Reading the interface of a minibinder against a bacterial metal-binding protein

The target is a metal-binding protein from Pseudomonadota. Its binding site combines a loop and helix bearing exposed hydrophobic and acidic side chains with loop-rich surface from later in the chain.

Target sequence: MRRFRVFLYWLGLWSMVSGVNAADVETLPSVKVYVPKVCLACIEWAQYLRQNGFTVTLDDTQDMVAIKRRYGITADLEARHTAVVGGYFVEGHVPAEDIKLMLLEKPKALGLAVPGAPRGAPGLDAMIGTGCETGCTILEGSGVSNRVRRELYNTVLVSRKGKTSVFARH

The starting binder is a helical protein of 85 residues: ESIRERFKRKYRKKLEEYKDDPELYNFAKKLLRYFEEYSKKYGSGAEEFERQAEEYLEIKRRVVRERRRRRRRRRRRRRRRRRRR

Here is the predicted structure of the unmutated complex.
Amino acid sequence: MRRFRVFLYWLGLWSMVSGVNAADVETLPSVKVYVPKVCLACIEWAQYLRQNGFTVTLDDTQDMVAIKRRYGITADLEARHTAVVGGYFVEGHVPAEDIKLMLLEKPKALGLAVPGAPRGAPGLDAMIGTGCETGCTILEGSGVSNRVRRELYNTVLVSRKGKTSVFARH
Amino acid sequence: ESIRERFKRKYRKKLEEYKDDPELYNFAKKLLRYFEEYSKKYGSGAEEFERQAEEYLEIKRRVVRERRRRRRRRRRRRRRRRRRR
């Protein structure tokens, strides 16, 4: 009886310590990022995703025009880089939290996009001044380069028919 | 001197220049690390990388300079308010 009780105690602890749950919860799909050659902003975004729990590989060997066409990314949605994750495309400097929410909700969609390169989007945030929060609108003027402010932007959801809707506001 | 060696030499000089400015130092150090990773993978494109790195570094310098100017103005306003009370 005493050896049997010790065995059950060790088996219970061993099963909980082996905790398959921790590995399952933290595993995100890998991200493949198609990038043009020599894209510093794309590298910044890839590192940002790695810091947010993604495994990321960069592929700069593909024709980016062909990649945009393959995934049905129209000119109005385009950024420099195109990522693929969990069967979705992710176009441009999309925040990691938006990607994670998409992967959780699994919408019937092609993917997410942040068109262009908004100042202050992930991988572009080196271009903003401190003390300027969300909602700091850039005032246009001749020689605007002296003022560095973040832009407001949306992450859009792209439907299977190519229609867009707002997924998240930033 | 190769473009790769010129870039490394230039950025090591920037690290010495920025030694008392952690934000610029760390940013220049990051750009040097990215260049080293990219230049190992690519035999070409070093000139375009240098161009992008210089653009980003100049923007970062402007951001840091503008932030410091704002902090100085806020401190002067707080001192003037304290003296009037």
């Amino acid at each position: 009886m005493r050896r049997f009780r010790v065995f059950l105690y060790w088996l219970g602890l061993w099963s909980m310590v082996s905790g398959v749950n921790a590995a399952d919860v933290e595993t995100l799909p890998s991200v493949k990022v198609y990038v043009p050659k020599v894209c510093l902003a794309c590298i910044e975004w890839a590192q940002y995703l790695r810091q947010n729990g993604f495994t990321v590989t960069l592929d700069d060997t593909q024709d980016m025009v062909a990649i945009k066409r393959r995934y049905g990314i129209t000119a109005d949605l385009e950024a420099r880089h195109t990522a693929v994750v969990g069967g979705y495309f992710v176009e441009g400097h999309v925040p990691a939290e938006d990607i994670k929410l998409m992967l959780l909700e699994k919408p019937k969609a092609l993917g997410l996009a942040v068109p262009g390169a908004p100042r202050g989007a992930p991988g572009l945030d080196a271009m903003i001044g401190t003390g300027c929060e969300t909602g700091c609108t850039i005032l246009e003027g001749s020689g605007v380069s002296n003022r560095v402010r973040r832009e407001l932007y949306n992450t859009v959801l792209v439907s299977r028919k190519g229609k867009t809707s707002v997924f998240a506001r930033h | 001197e190769s473009i790769r060696e010129r870039f490394k030499r230039k950025y090591r000089k920037k690290l010495e220049e920025y030694k008392d400015d952690p934000e610029l130092y760390n940013f220049a150090k990051k750009l040097l690390r990215y260049f080293e990773e990219y230049s190992k993978k690519y035999g070409s494109g070093a000139e375009e990388f240098e161009r992008q790195a210089e653009e980003y570094l100049e923007i970062k310098r402007r951001v840091v300079r503008e932030r410091r100017r704002r902090r100085r103005r806020r401190r002067r306003r707080r001192r003037r308010r304290r003296r009037r009370r």

All structures and binding effects described here come from prediction, and none has been measured. Mutations are always in the binder. Each variant is made from, and compared with, the reference: the best design so far, initially the starting binder.

1. Problem: Binder G45 grazes target V38, E48 packs against it, and Q52 packs on target L40 while hydrogen-bonding to the backbone of both. What do G45->W, E48->L and Q52->M do? Solution: The calculation strongly disfavors them and finds no reliable pose. Methionine cannot reproduce the amide's hydrogen bonds, and tryptophan may crowd the loop, but the effects cannot be separated.

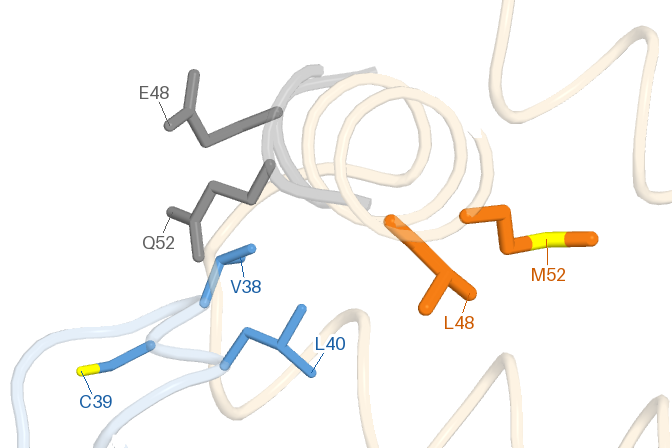
Q52->M and E48->L on the reference pose near target V38, C39 and L40, with old side chains gray, new ones orange and target residues blue. Each close-up shows one of several predicted models, with close polar atoms joined by dashes; a bond that most other predictions lack is treated as absent in the text.

2. Problem: Binder F27, L31 and V63 rest on target A126, L40 and I128/G129/V148, respectively, and Y42 hydrogen-bonds to target D60. How does F27->M, L31->K, Y42->F, V63->M fare? Solution: It is predicted to impair binding severely, leaving the pose uncertain. A charge beside target L40 and the missing tyrosine hydroxyl are plausible costs.

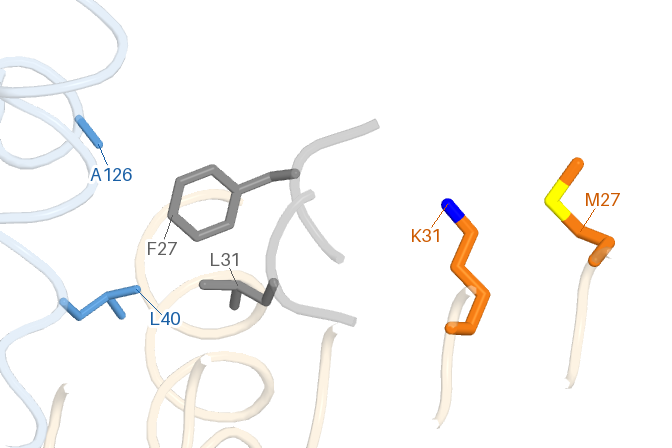
L31->K and F27->M on the reference pose, with target L40 and A126.

3. Problem: Binder Y34 covers target L40, I43, E44 and Q47 and hydrogen-bonds to E44. R33 brushes target Q47, F49 meets target V38, and R67 hydrogen-bonds to target T130. What follows from R33->Y, Y34->K, F49->M and R67->M? Solution: The complex is predicted to be greatly destabilized, with no dependable pose. Removing two aromatic rings may strip away too much packing.

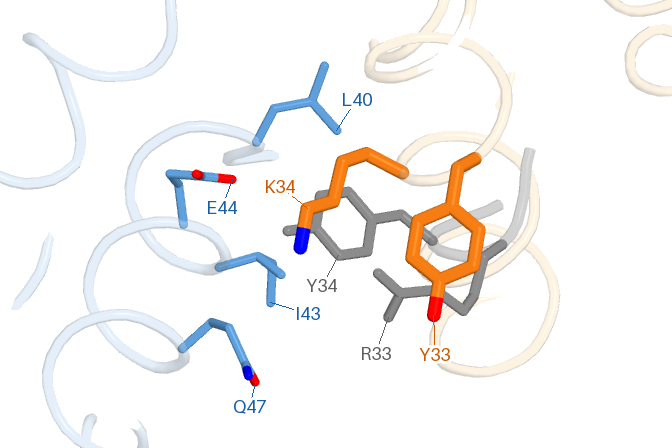
Y34->K and R33->Y beside target L40, I43, E44 and Q47.

4. Problem: Binder Y42 contacts target D60, E48 and F49 contact target V38, and I59 contacts target M127. What about Y42->R, E48->R, F49->I and I59->L? Solution: This variant is heavily disfavored by the calculation and cannot be placed with confidence. Arginine could pair with target D60, but reshaping both neighbors of target V38 may outweigh any such gain.

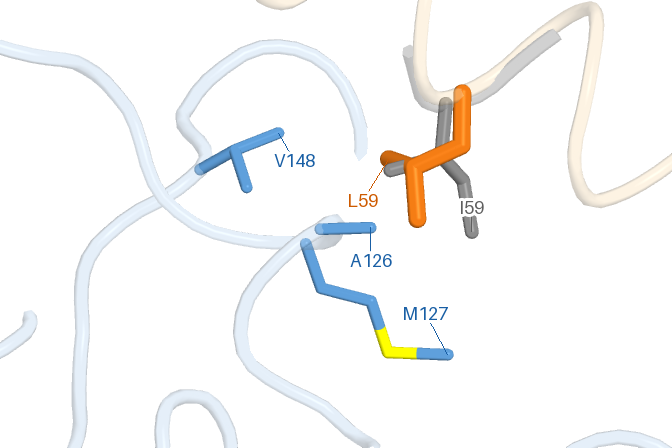
I59->L on the reference pose, with target A126, M127 and V148.

5. Problem: Binder Y38 packs on target I43, K41 forms a salt bridge with target D60, Q52 holds the target backbone, and V63 meets target I128, G129 and V148. How do Y38->F, K41->Q, Q52->M and V63->L compare? Solution: Predicted binding is greatly impaired, and no clear pose emerges. Q52->M recurs from variant 1, making it a suspect without isolating it.

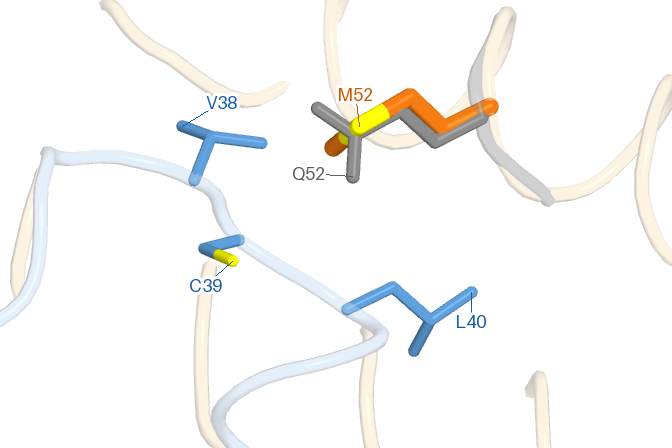
Q52->M on the reference pose, with target V38, C39 and L40.

6. Problem: Binder K30 and Y34 engage target E44, Q52 bonds to the backbone of target V38 and L40, and R70 to that of target T130. What happens with K30->F, Y34->E, Q52->N and R70->K? Solution: The calculation strongly disfavors the set and settles on no pose. Target E44 loses a positive partner and would face another acid, while asparagine may be too short to reach the backbone.

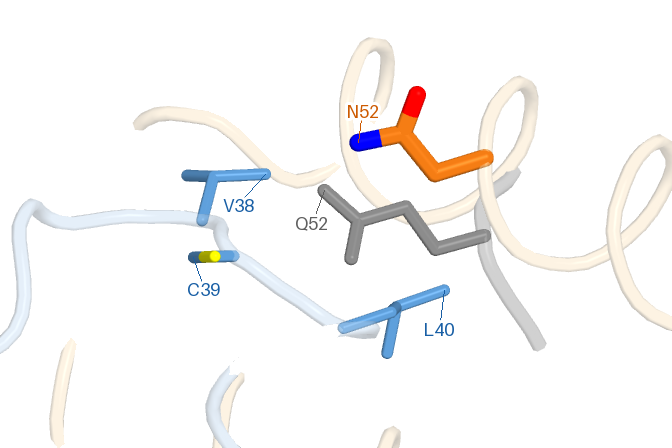
Q52->N beside target V38, C39 and L40.

7. Problem: Neither binder E37 nor R62 touches the target consistently. What do E37->D and R62->D change? Solution: Predicted binding is essentially unchanged, so the reference stays. D37 makes no steady contact, D62 only grazes target V148, and binder R67 stops packing on target T130. Little seems gained or lost overall.

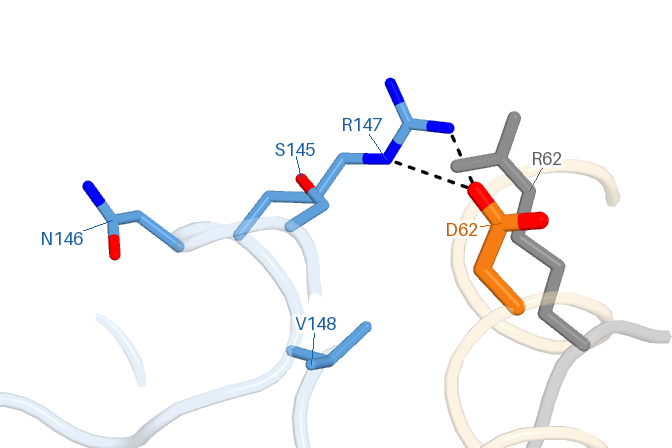
R62->D near target S145, N146, R147 and V148.

8. Problem: Binder Y34 spans the target helix from L40 to Q47, Y38 meets target I43, Q52 holds the target backbone, and R62 has no steady partner. What comes of Y34->K, Y38->M, Q52->K and R62->H? Solution: They are predicted to destabilize the complex. In a different pose, K34 pairs with target E44, K52 with target D60, and M38 packs on target I43, E44 and Q47; H62 stays unengaged. The new salt bridges apparently cannot replace the ring and backbone bonds.

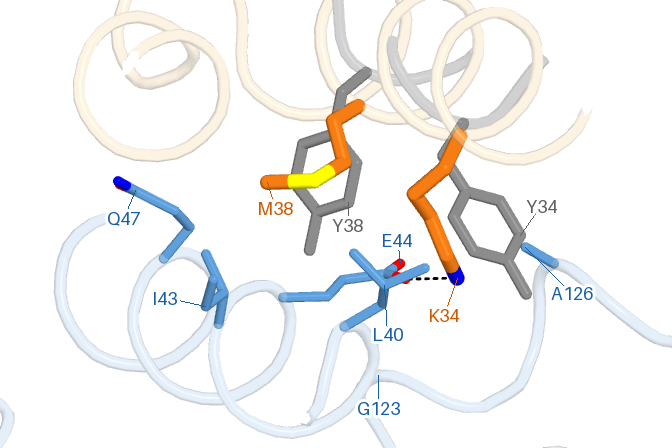
Y34->K and Y38->M, with the old binder laid onto the new pose, near target L40, I43, E44 and Q47.

9. Problem: Binder E36 and R62 both lack steady target contacts. What is the effect of E36->D and R62->E? Solution: The calculation favors this variant, which becomes the reference. D36 remains unengaged, but E62 forms a salt bridge with target R147, hydrogen-bonds to target S145 and packs on target V148. Some packing elsewhere is lost, including binder L31 on target L40. Glutamate probably reaches partners that the shorter aspartate of variant 7 misses.

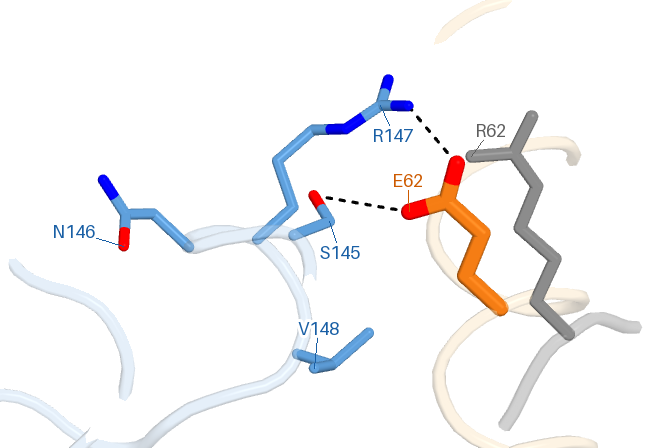
R62->E near target S145, N146, R147 and V148.

10. Problem: Binder Q52 still bonds to the backbone of target V38 and L40, and I59 now packs on target I128 and R147. How do Q52->L and I59->D fare? Solution: A large destabilization is predicted, with no trustworthy pose. Leucine offers no side-chain hydrogen bonds, and aspartate puts charge against target I128; either could be responsible.

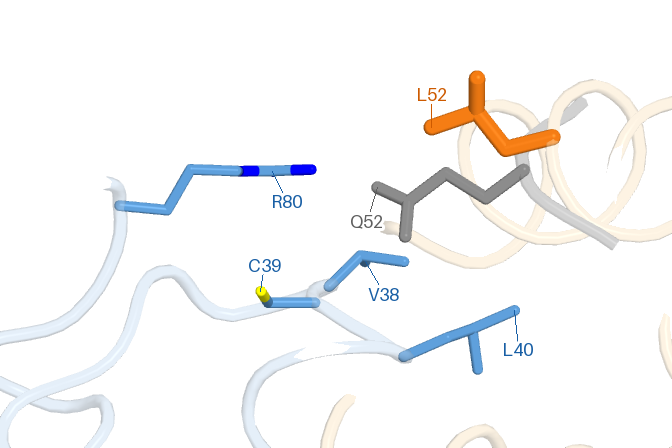
Q52->L on the reference pose, with target V38, C39, L40 and R80.

11. Problem: Binder Y34 packs on target L40 and I43 and bonds to target E44, while E48 meets target V38. E66 skims target V144 and V148, and R70 skims target G131. What do Y34->H, E48->V, E66->M and R70->E do? Solution: They are predicted to impair binding sharply. H34 keeps the hydrogen bond but loses target L40, V48 still meets target V38, M66 has no steady partner, and E70 approaches the like-charged target E133. The smaller ring may contribute, as may weaker packing by binder Q52, which no longer rests on target V38.

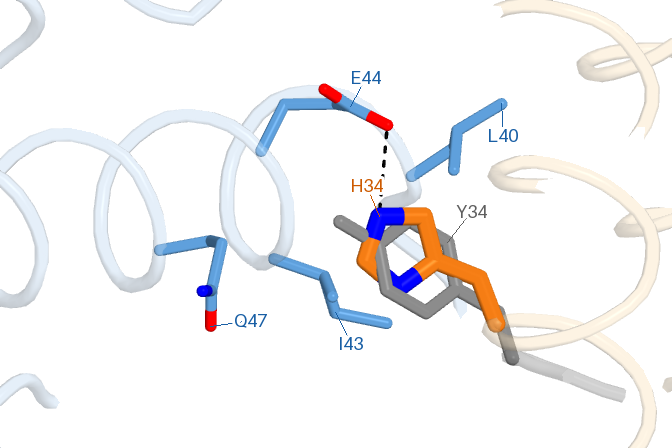
Y34->H beside target L40, I43, E44 and Q47.

12. Problem: Binder K41 pairs with target D60, and R67 bonds to the backbone of target T130. What follows from K41->D and R67->K? Solution: The calculation is about neutral, and the reference stays. Both interactions vanish, while binder Y34 gains target Q47 and binder Y38 gains target L58. The lost bonds may matter little, or the new packing may compensate.

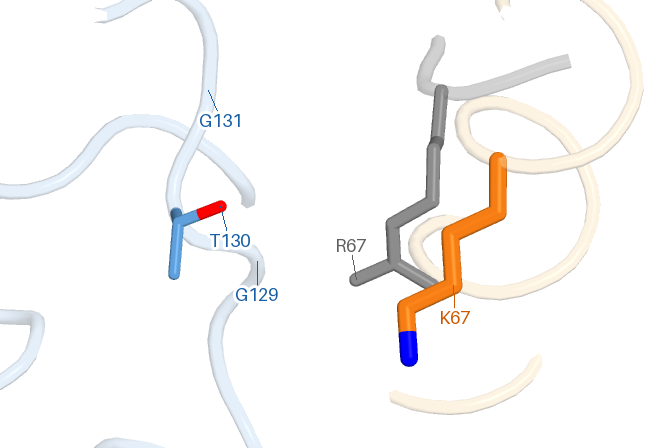
R67->K near target G129, T130 and G131.

13. Problem: Binder Y56 packs on target L40, M127 and I128, whereas G43 and E54 have no steady contacts. What about G43->D, E54->D and Y56->M? Solution: The trio is predicted to stabilize the complex and is carried forward. M56 packs on target L40 and E44, and neither aspartate engages the target. Flexible methionine may fit this hydrophobic spot better, though the aspartates could act indirectly.

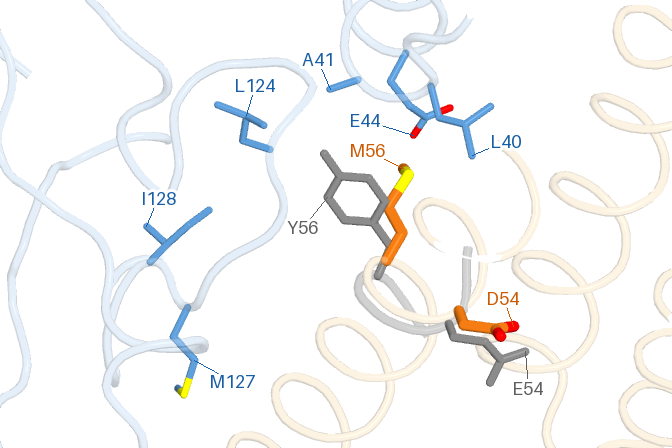
Y56->M and E54->D near target L40, A41, E44, M127 and I128.

14. Problem: Binder Y42 packs on target K37 and D60 and hydrogen-bonds to D60. E58 pairs with target R147, R70 bonds to target S142, and R4 has no steady contact. How do R4->K, Y42->H, E58->R and R70->E compare? Solution: Predicted binding improves, giving a new reference. H42 retains the K37 packing and D60 bond, K4 and E70 have no steady partners, and R58 sits near the like-charged target R147. These contacts do not explain the gain. R70->E also appears in variant 11, so it does not decide the outcome alone.

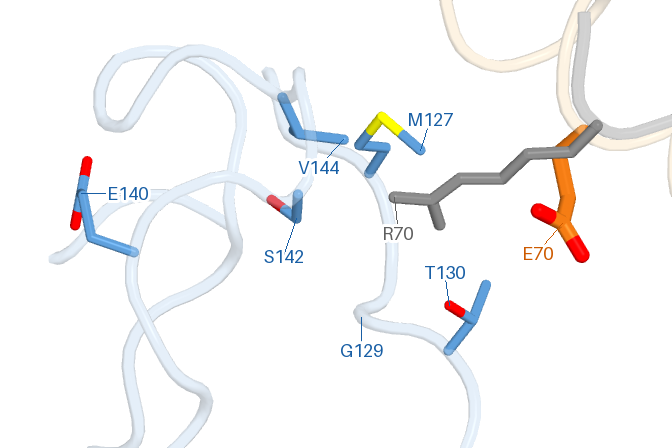
R70->E near target M127, T130, E140, S142 and V144.

15. Problem: Binder H42 contacts target K37 and D60, and M56 contacts target L40 and E44. What happens when H42->Y and M56->Y restore the starting residues? Solution: The calculation disfavors the pair. The pose shifts, Y42 adds packing on target D60, and Y56 meets target L40 and A41 and bonds to the backbone of target G123. Extra contacts need not mean a better fit: at least one smaller side chain seems preferable here.

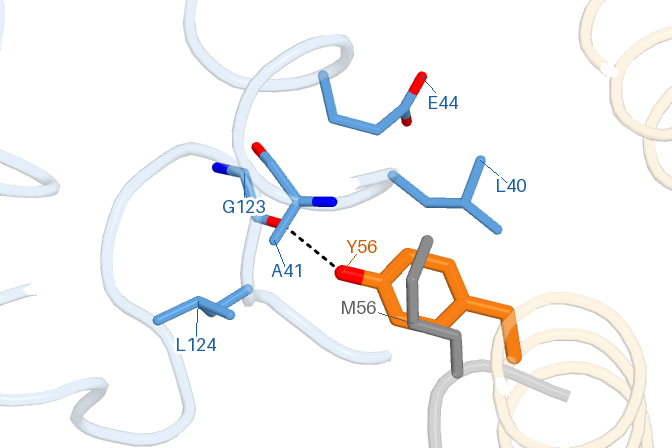
M56->Y near target L40, A41, E44, G123 and L124.

16. Problem: Binder G45 grazes target V38, E48 packs on it, and F49 covers target V38 and L40. What do G45->L, E48->Y and F49->Y bring? Solution: The complex is predicted to be severely destabilized, and its pose is unresolved. All three add bulk around target V38, where room may be scarce.

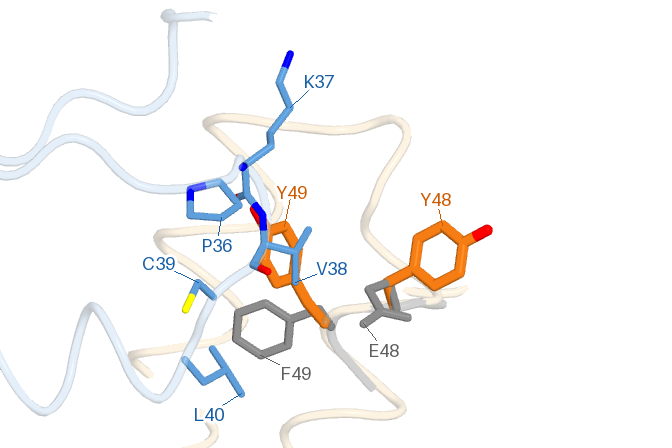
E48->Y and F49->Y on the reference pose, beside target P36 through L40.

17. Problem: Binder K30 and K60 form salt bridges with target E44 and D125, respectively, and F49 packs on target V38 and L40. How do K30->R, F49->L and K60->Y fare? Solution: They are predicted to impair binding. R30 and L49 keep the same partners, while Y60 trades the salt bridge for packing on target A126 and M127. The lost charge pair or leucine's smaller surface could account for the decline.

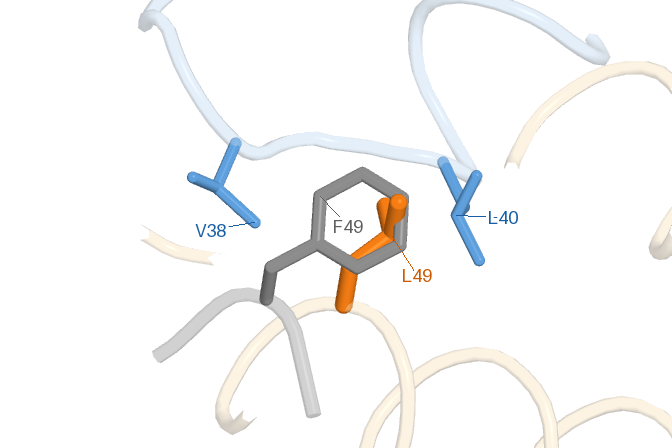
F49->L beside target V38 and L40.

The best design overall is variant 14, which the calculation favors far above the start, with a confidently predicted interface. It carries R4->K, E36->D, Y42->H, G43->D, E54->D, Y56->M, E58->R, R62->E and R70->E.

Final sequence: ESIKERFKRKYRKKLEEYKDDPELYNFAKKLLRYFDEYSKKHDSGAEEFERQADEMLRIKREVVRERRRERRRRRRRRRRRRRRR

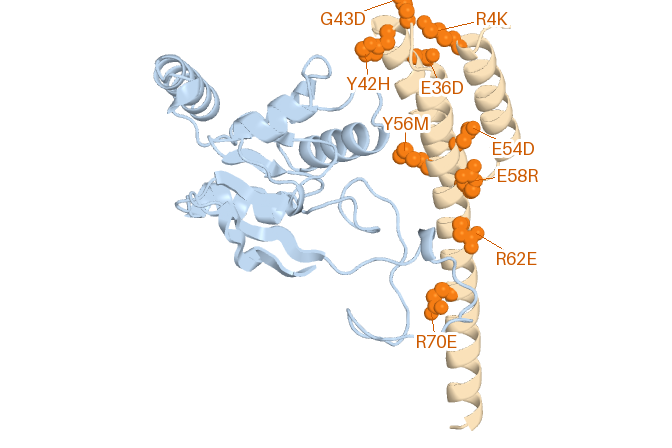
The final complex, with the target pale blue, the binder pale orange and side chains that differ from the start as orange spheres.

What does this target want? Because mutations come in groups, each preference is an inference. The predictions favor a binder built around target V38 and L40, with glutamine at 52 to bond to their backbone, phenylalanine at 49 and methionine at 56 for packing, and G45 and E48 left intact. They favor tyrosine at 34 against target I43 and E44, and a hydrogen-bonding ring such as histidine at 42 facing target D60. Binder K30 and K60 complement target E44 and D125, whereas the salt bridge from K41 appears dispensable. Binder V63 packs on target D125, A126 and V148. Glutamate is favored at 62, although in the final model it keeps only its packing on target V148. The calculation argues against crowding target V38, placing charges on hydrophobic contacts, and giving up the Q52 amide or Y34 ring, even in exchange for new salt bridges.